The target was an ester cyclase from Bacteroidota.

Target sequence: MIAIDSKKFVQEYFDAISGKPKTPALLGEYISDAELIEHIMVFENAFPNYDLLADDFICEDNKVVVRARAKGKHQGDLMGIAPTGMPIDLPFVIIYEISNEKISKGWLFYDSKVLMDQLGLGSSN

Starting minibinder: MSEEMLSRLFDLLLELLKDGGSLEMENFNKDGPPNIVIEYDKKKNLATIRPEDEKEELPEEVKESFRRIAEKRGLKFKAEDSNV

Computed backbone of the complex, before any changes:
């Protein structure tokens, strides 16, 4: 029961923001962790309206693990990196902890070299 | 998190690392555990974990859990925070 509700909540969250402009107010409807909201806003600035695509879910108690992809185009500043115009399709895994019906903590795993390569900042070709 | 969930998480992380590489964990809660780096060397069949910040030490329980999970899958395992 609880695991099904947690998966449904995260699916609704992805549906609410995937491919759409992300704002602190909208994110705050799903997330209580200000640092996670800030991270998302940095990424939204760099990749306006980026898609979030969930591929796998693992649910236990109040934790949800999602294997997902972030898809977008690099059209804004990314922590000092000028926009490259390059598309990304960045696989990642994130652990959400849900408390008081909101995402209260997050742990993100991704390969930064994959991101840099997709932006054309790693190896040529 | 139960050992069963950690084991399933490890499988998802290996999917990201299947051709070799390095994953950085970003913790968005400043009171949470230290950030870790998980690496897989395909040639050596070796999984490595280490703290992102050299001044940090990984909890022994975390290292032992990852070691058991990796070794069950036939991987060699190393924790690189270098203090015994």

Every structure and binding outcome described here was predicted by computation rather than measured.

## Round 1: L13K

Binder Leu13, in the first helix, lay against target Val93 and Phe109. The swap gave a far poorer predicted binder, which could not be placed reliably on the target. Burying a charge against these nonpolar residues was probably costly.

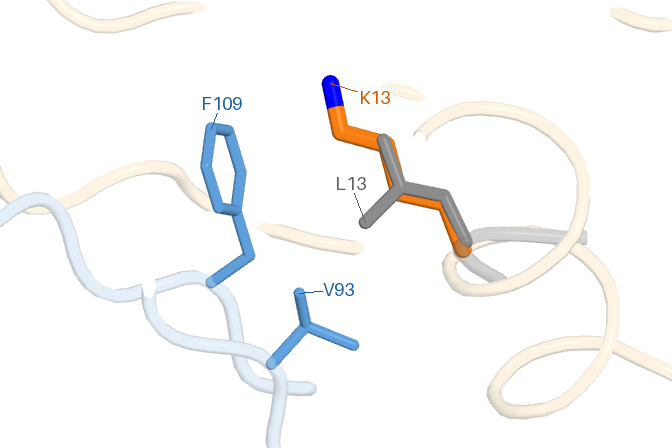
L13K beside target Val93 and Phe109, with the old side chain gray, the new one orange and target residues blue. Here and below, any dashes link polar atoms that lie close in one sampled model; a bond that most other predictions lack is treated as absent in the text.

## Round 2: L12D, L13A, L16D

On the same binder helix, Leu12 touched target Asp56, Ile58 and Arg67, Leu13 met Val93 and Phe109, and Leu16 covered Arg67, Pro91, Phe92 and Val93. The calculation strongly disfavored the combination, and no dependable complex emerged. Trading so much hydrophobic surface for carboxylates and a methyl group likely undermined the helix face.

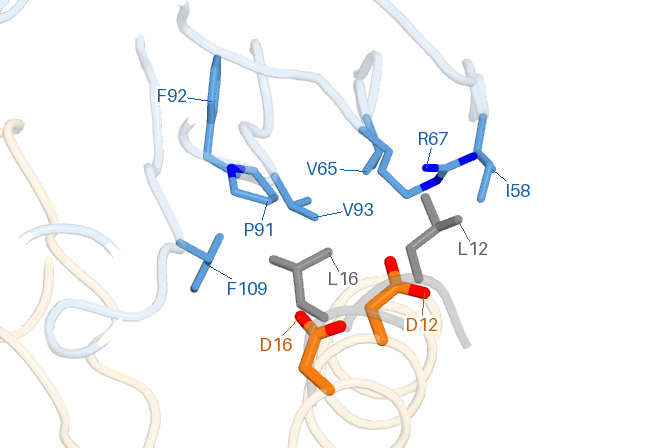
L12D and L16D near target Ile58, Arg67, Pro91 and Val93.

## Round 3: L23F

Leu23, on the binder's first strand, contacted target Tyr110 and Asp111. Phenylalanine made a poorer predicted binder. Its contacts were uncertain, but a rigid ring may have fitted less easily than leucine.

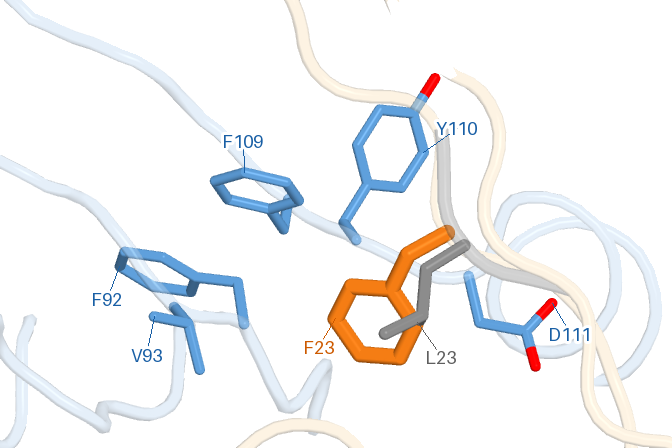
L23F with target Phe109, Tyr110 and Asp111.

## Round 4: M5Y, E24T

Binder Met5 nestled among target Ile58, Cys59, Glu60, Lys63 and Val65, while binder Glu24 hydrogen-bonded to target Tyr110, backbone to backbone. The pair was disfavored by the calculation.

Tyr5 no longer reached Cys59 or Lys63, and Thr24 lost the backbone bond, only grazing the target strand. Binder Met1 and Leu16 lost touch with target Ile95 and Arg67, respectively, although binder Lys30 gained a backbone hydrogen bond to target Glu35. Looser helix packing or weaker strand pairing could each have been responsible.

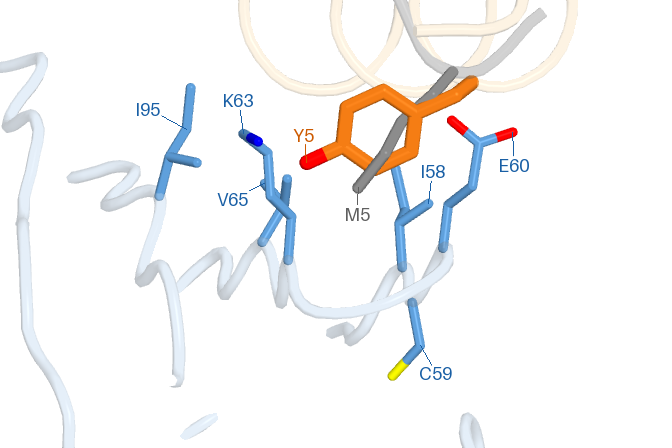
M5Y among target Ile58, Cys59, Glu60, Lys63 and Val65.

## Round 5: R8I, L16Y

Binder Arg8 rested on target Ile58, and binder Leu16 on target Arg67 and Pro91 through Val93. The result was a much poorer predicted binder with no trustworthy placement. Tyrosine may have crowded its site, though R8I could also have contributed.

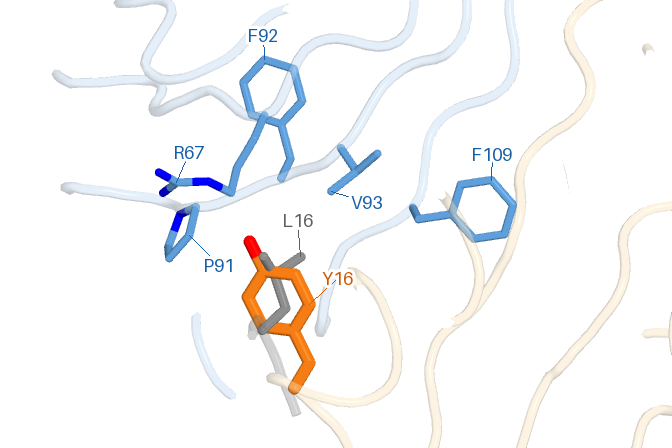
L16Y facing target Arg67, Pro91, Phe92 and Val93.

## Round 6: R8K, L16F, L23Y

Binder Arg8 touched target Ile58, Leu16 the patch around target Pro91, and Leu23 target Tyr110 and Asp111. This set was heavily disfavored by the calculation, leaving the interface unresolved. Since lysine preserved the charge, the enlarged side chains at 16 and 23 seemed the likelier causes.

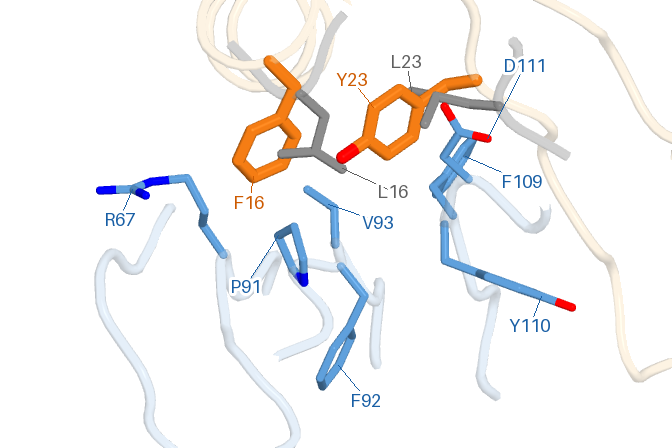
L16F and L23Y near target Pro91, Val93, Phe109 and Tyr110.

## Round 7: L13V, N27I

Binder Leu13 met target Val93 and Phe109, and binder Asn27 lay against target Trp107. A far poorer predicted binder resulted, without a reliable bound structure. Valine is shorter than leucine and less suited to helices, which may have mattered, but neither swap was tested alone.

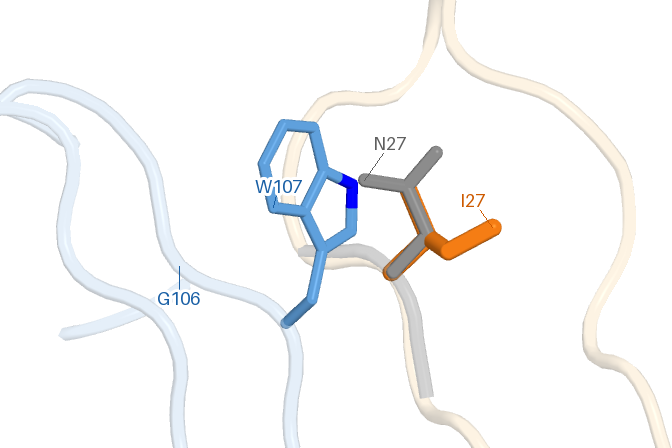
N27I beside target Gly106 and Trp107.

## Round 8: L12A, N27Q

The baseline was still the starting design, whose Leu12 touched target Asp56, Ile58 and Arg67 and whose Asn27 touched target Trp107. The calculation favored the pair, and both swaps entered the baseline.

Ala12 only brushed target Ile58, Arg67 and Val93, while Gln27 kept the Trp107 contact. A small residue may have suited this partly charged patch, or the longer glutamine may have lain better along the tryptophan ring. The contacts did not settle which.

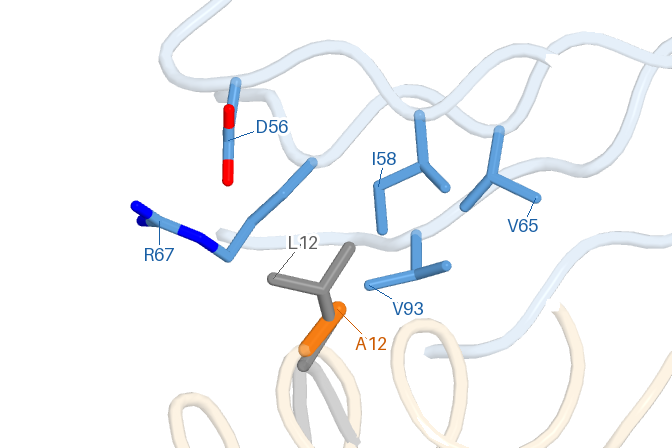
L12A opposite target Asp56, Ile58 and Arg67.

## Round 9: L9I, L23W

In the new baseline, binder Leu9 contacted target Val65 and Ile95, and binder Leu23 spanned target Phe109 through Asp111. The variant was a much poorer predicted binder and had no well-defined position on the target. Tryptophan plausibly shared the difficulty of the other rings at 23, although a beta-branched isoleucine might also have disturbed helix packing.

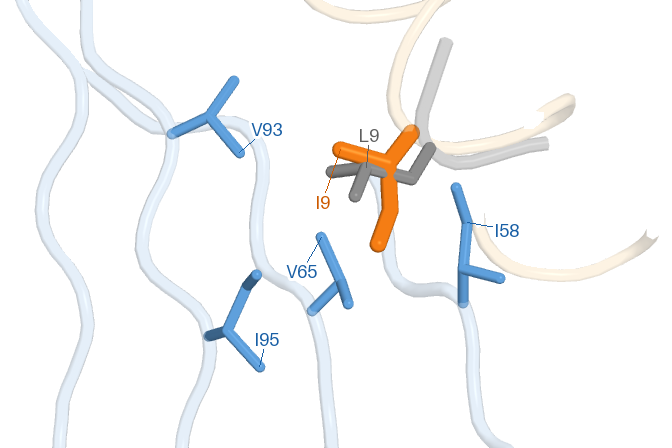
L9I near target Val65 and Ile95.

## Round 10: E15R, L16F

Binder Glu15 and Leu16 both touched target Arg67, with Leu16 extending to target Pro91 through Val93. The calculation disfavored these swaps by a wide margin, and new contacts could not be assigned. Repulsion between arginines and excess bulk at 16 were both plausible.

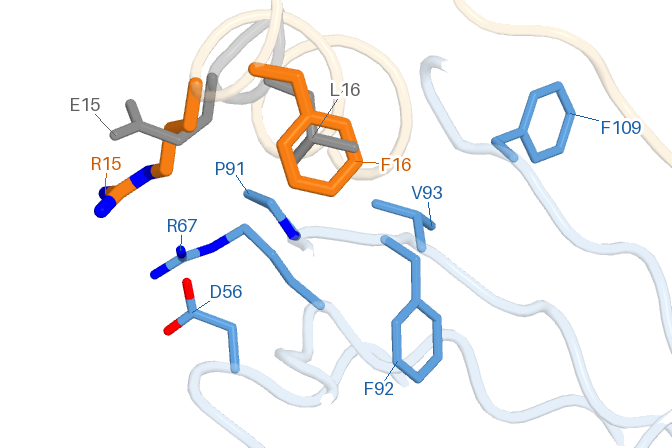
L16F and E15R around target Asp56, Arg67 and Pro91.

## Round 11: M5L, L16V, S65A

Binder Met5 occupied the site between target Ile58 and Val65, binder Leu16 covered target Arg67 and Pro91 through Val93, and binder Ser65 had no consistent target contact. Predicted binding was essentially unchanged, so the baseline stayed.

Leu5 retained only target Glu60 and Lys63, Val16 only Arg67 and Pro91, and binder Ser2 lost its backbone hydrogen bond to Glu60. Compact aliphatic residues seemed tolerated, though opposing effects may have cancelled.

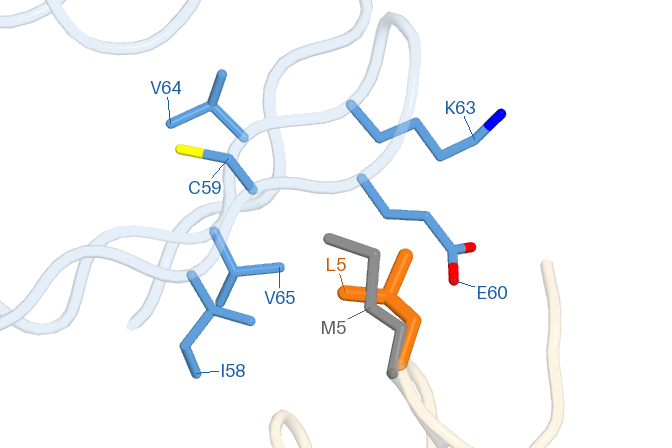
M5L among target Ile58, Glu60, Lys63 and Val65.

## Round 12: L9R

Binder Leu9 sat against target Val65 and Ile95. With arginine, the design was a far poorer predicted binder whose placement was uncertain. This greasy patch probably could not compensate for stripping water from a charged group.

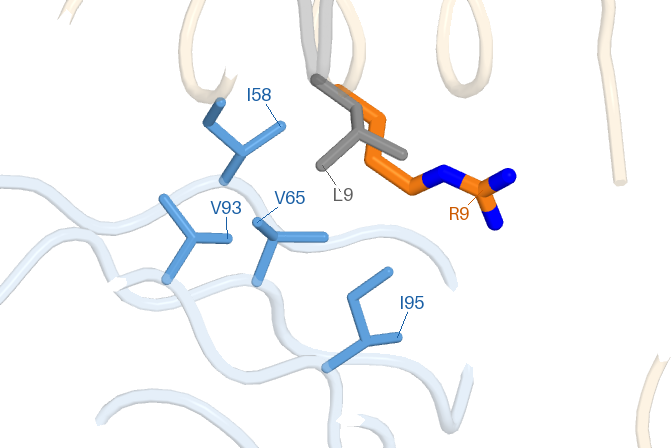
L9R facing target Ile58, Val65, Val93 and Ile95.

## Round 13: L13M, L16V, F77H

Binder Leu13 touched target Val93 and Phe109, and binder Leu16 touched target Arg67 and Pro91 through Val93. Binder Phe77, on the fourth strand, made no lasting target contact. Together the swaps gave a better predicted binder, and all were carried forward.

Met13 kept Phe109, and Val16 kept Arg67 and Pro91. Binder Glu24 gained a hydrogen bond to target Ser112, while binder Leu23 lost contact with target Asp111. Flexible methionine and smaller valine may have let the neighboring strand settle differently, but no single swap could be credited.

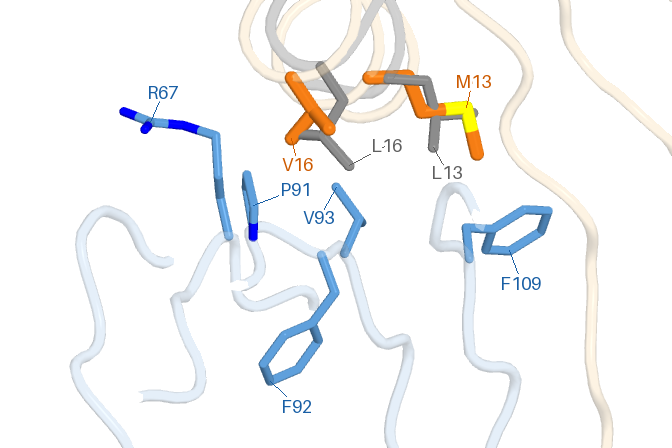
L16V and L13M with target Arg67, Pro91, Val93 and Phe109.

## Round 14: P33M

Pro33, in a binder loop, made only glancing contact with target Trp107. Methionine was favored by the calculation and joined the baseline.

Met33 itself had no persistent target contact. However, binder Asn29 gained a hydrogen bond to the backbone of target Ser104, and binder Asp31 formed a salt bridge with target Lys105. Removing proline's backbone constraint probably let the loop reach these partners.

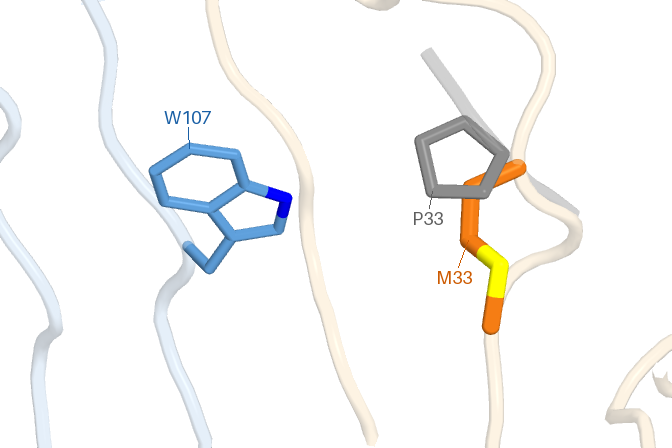
P33M and target Trp107.

## Round 15: M1R, E26V, Q27W

Binder Met1 touched target Ile95, Glu26 paired its backbone with target Leu108, and Gln27 rested on target Trp107. The calculation strongly disfavored this variant and yielded no credible complex. A charge beside Ile95 or a bulky ring against Trp107 might have explained it, and the effect of E26V could not be separated.

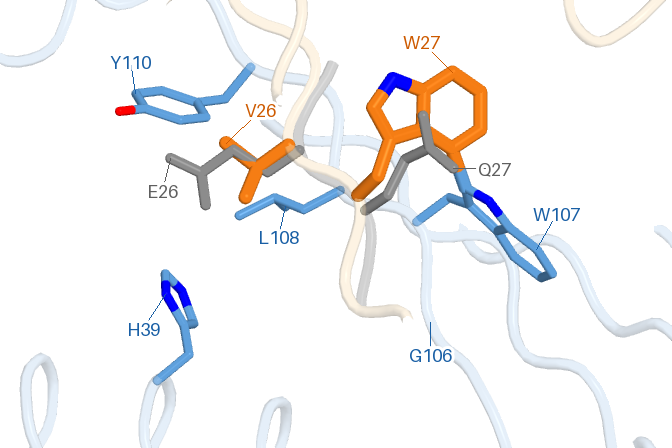
E26V and Q27W near target Trp107, Leu108 and Tyr110.

## Round 16: M5R, L23R

Binder Met5 contacted target Ile58, Cys59, Glu60, Lys63 and Val65, and binder Leu23 lay against target Phe109 and Tyr110. The arginines produced a much poorer predicted binder with no dependable interface. Both sites likely needed nonpolar packing, despite the acidic target residues nearby.

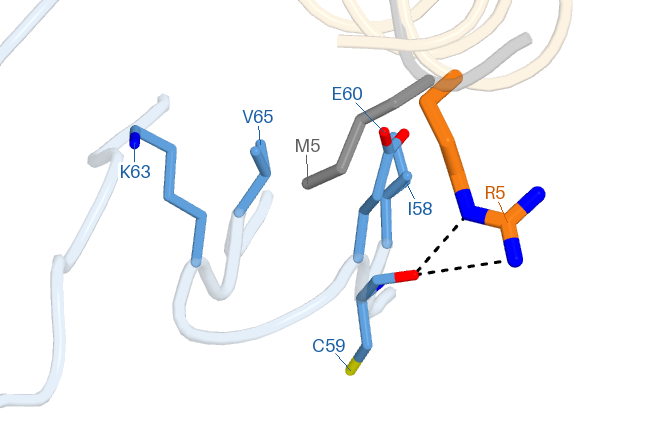
M5R among target Ile58, Glu60, Lys63 and Val65.

## The resulting design

The best design came from round 14 and carried L12A, L13M, L16V, N27Q, P33M and F77H. It was a far better predicted binder than the start, with a confidently modelled interface.

Final sequence: MSEEMLSRLFDAMLEVLKDGGSLEMEQFNKDGMPNIVIEYDKKKNLATIRPEDEKEELPEEVKESFRRIAEKRGLKHKAEDSNV

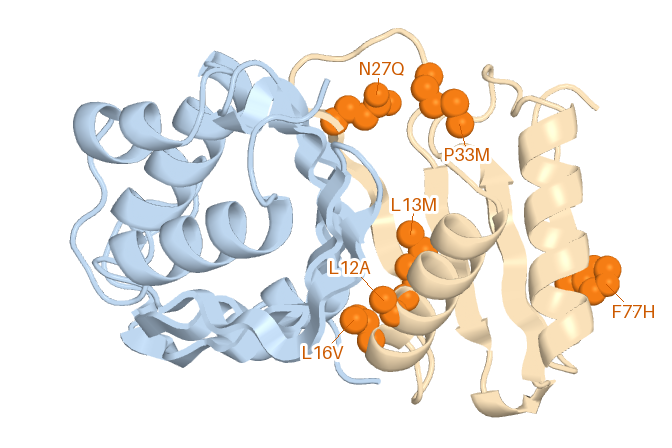
The whole final complex, with the target pale blue, the binder pale orange and side chains that differ from the start as orange spheres.

## What the predictions favored

The favored binder laid a helix across the target's sheet. Binder Met5 and Leu9 supplied nonpolar contact around target Ile58, Val65 and Ile95, and leucine or methionine at binder position 13 reached target Phe109. Near target Arg67, small side chains sufficed, with alanine at 12 and valine at 16, though both arrived alongside other swaps.

Beside the helix, binder Glu24, Glu26 and Phe28 paired their backbones with target Tyr110, Leu108 and Gly106. Binder Leu23 and Met25 covered target aromatic rings, Gln27 lay on target Trp107, and Phe28, never varied, reached target Leu36 and His39. The following loop fared better with methionine than proline at 33, making polar contacts with target Ser104 and Lys105.

The predictions disfavored designs with new charges on the helix's hydrophobic face, aromatic rings at binder positions 16 or 23, arginine at 23, large hydrophobic residues at 27, or weakened strand pairing. Single swaps supported this for L9R, L13K and L23F, while the other cautions came from combinations.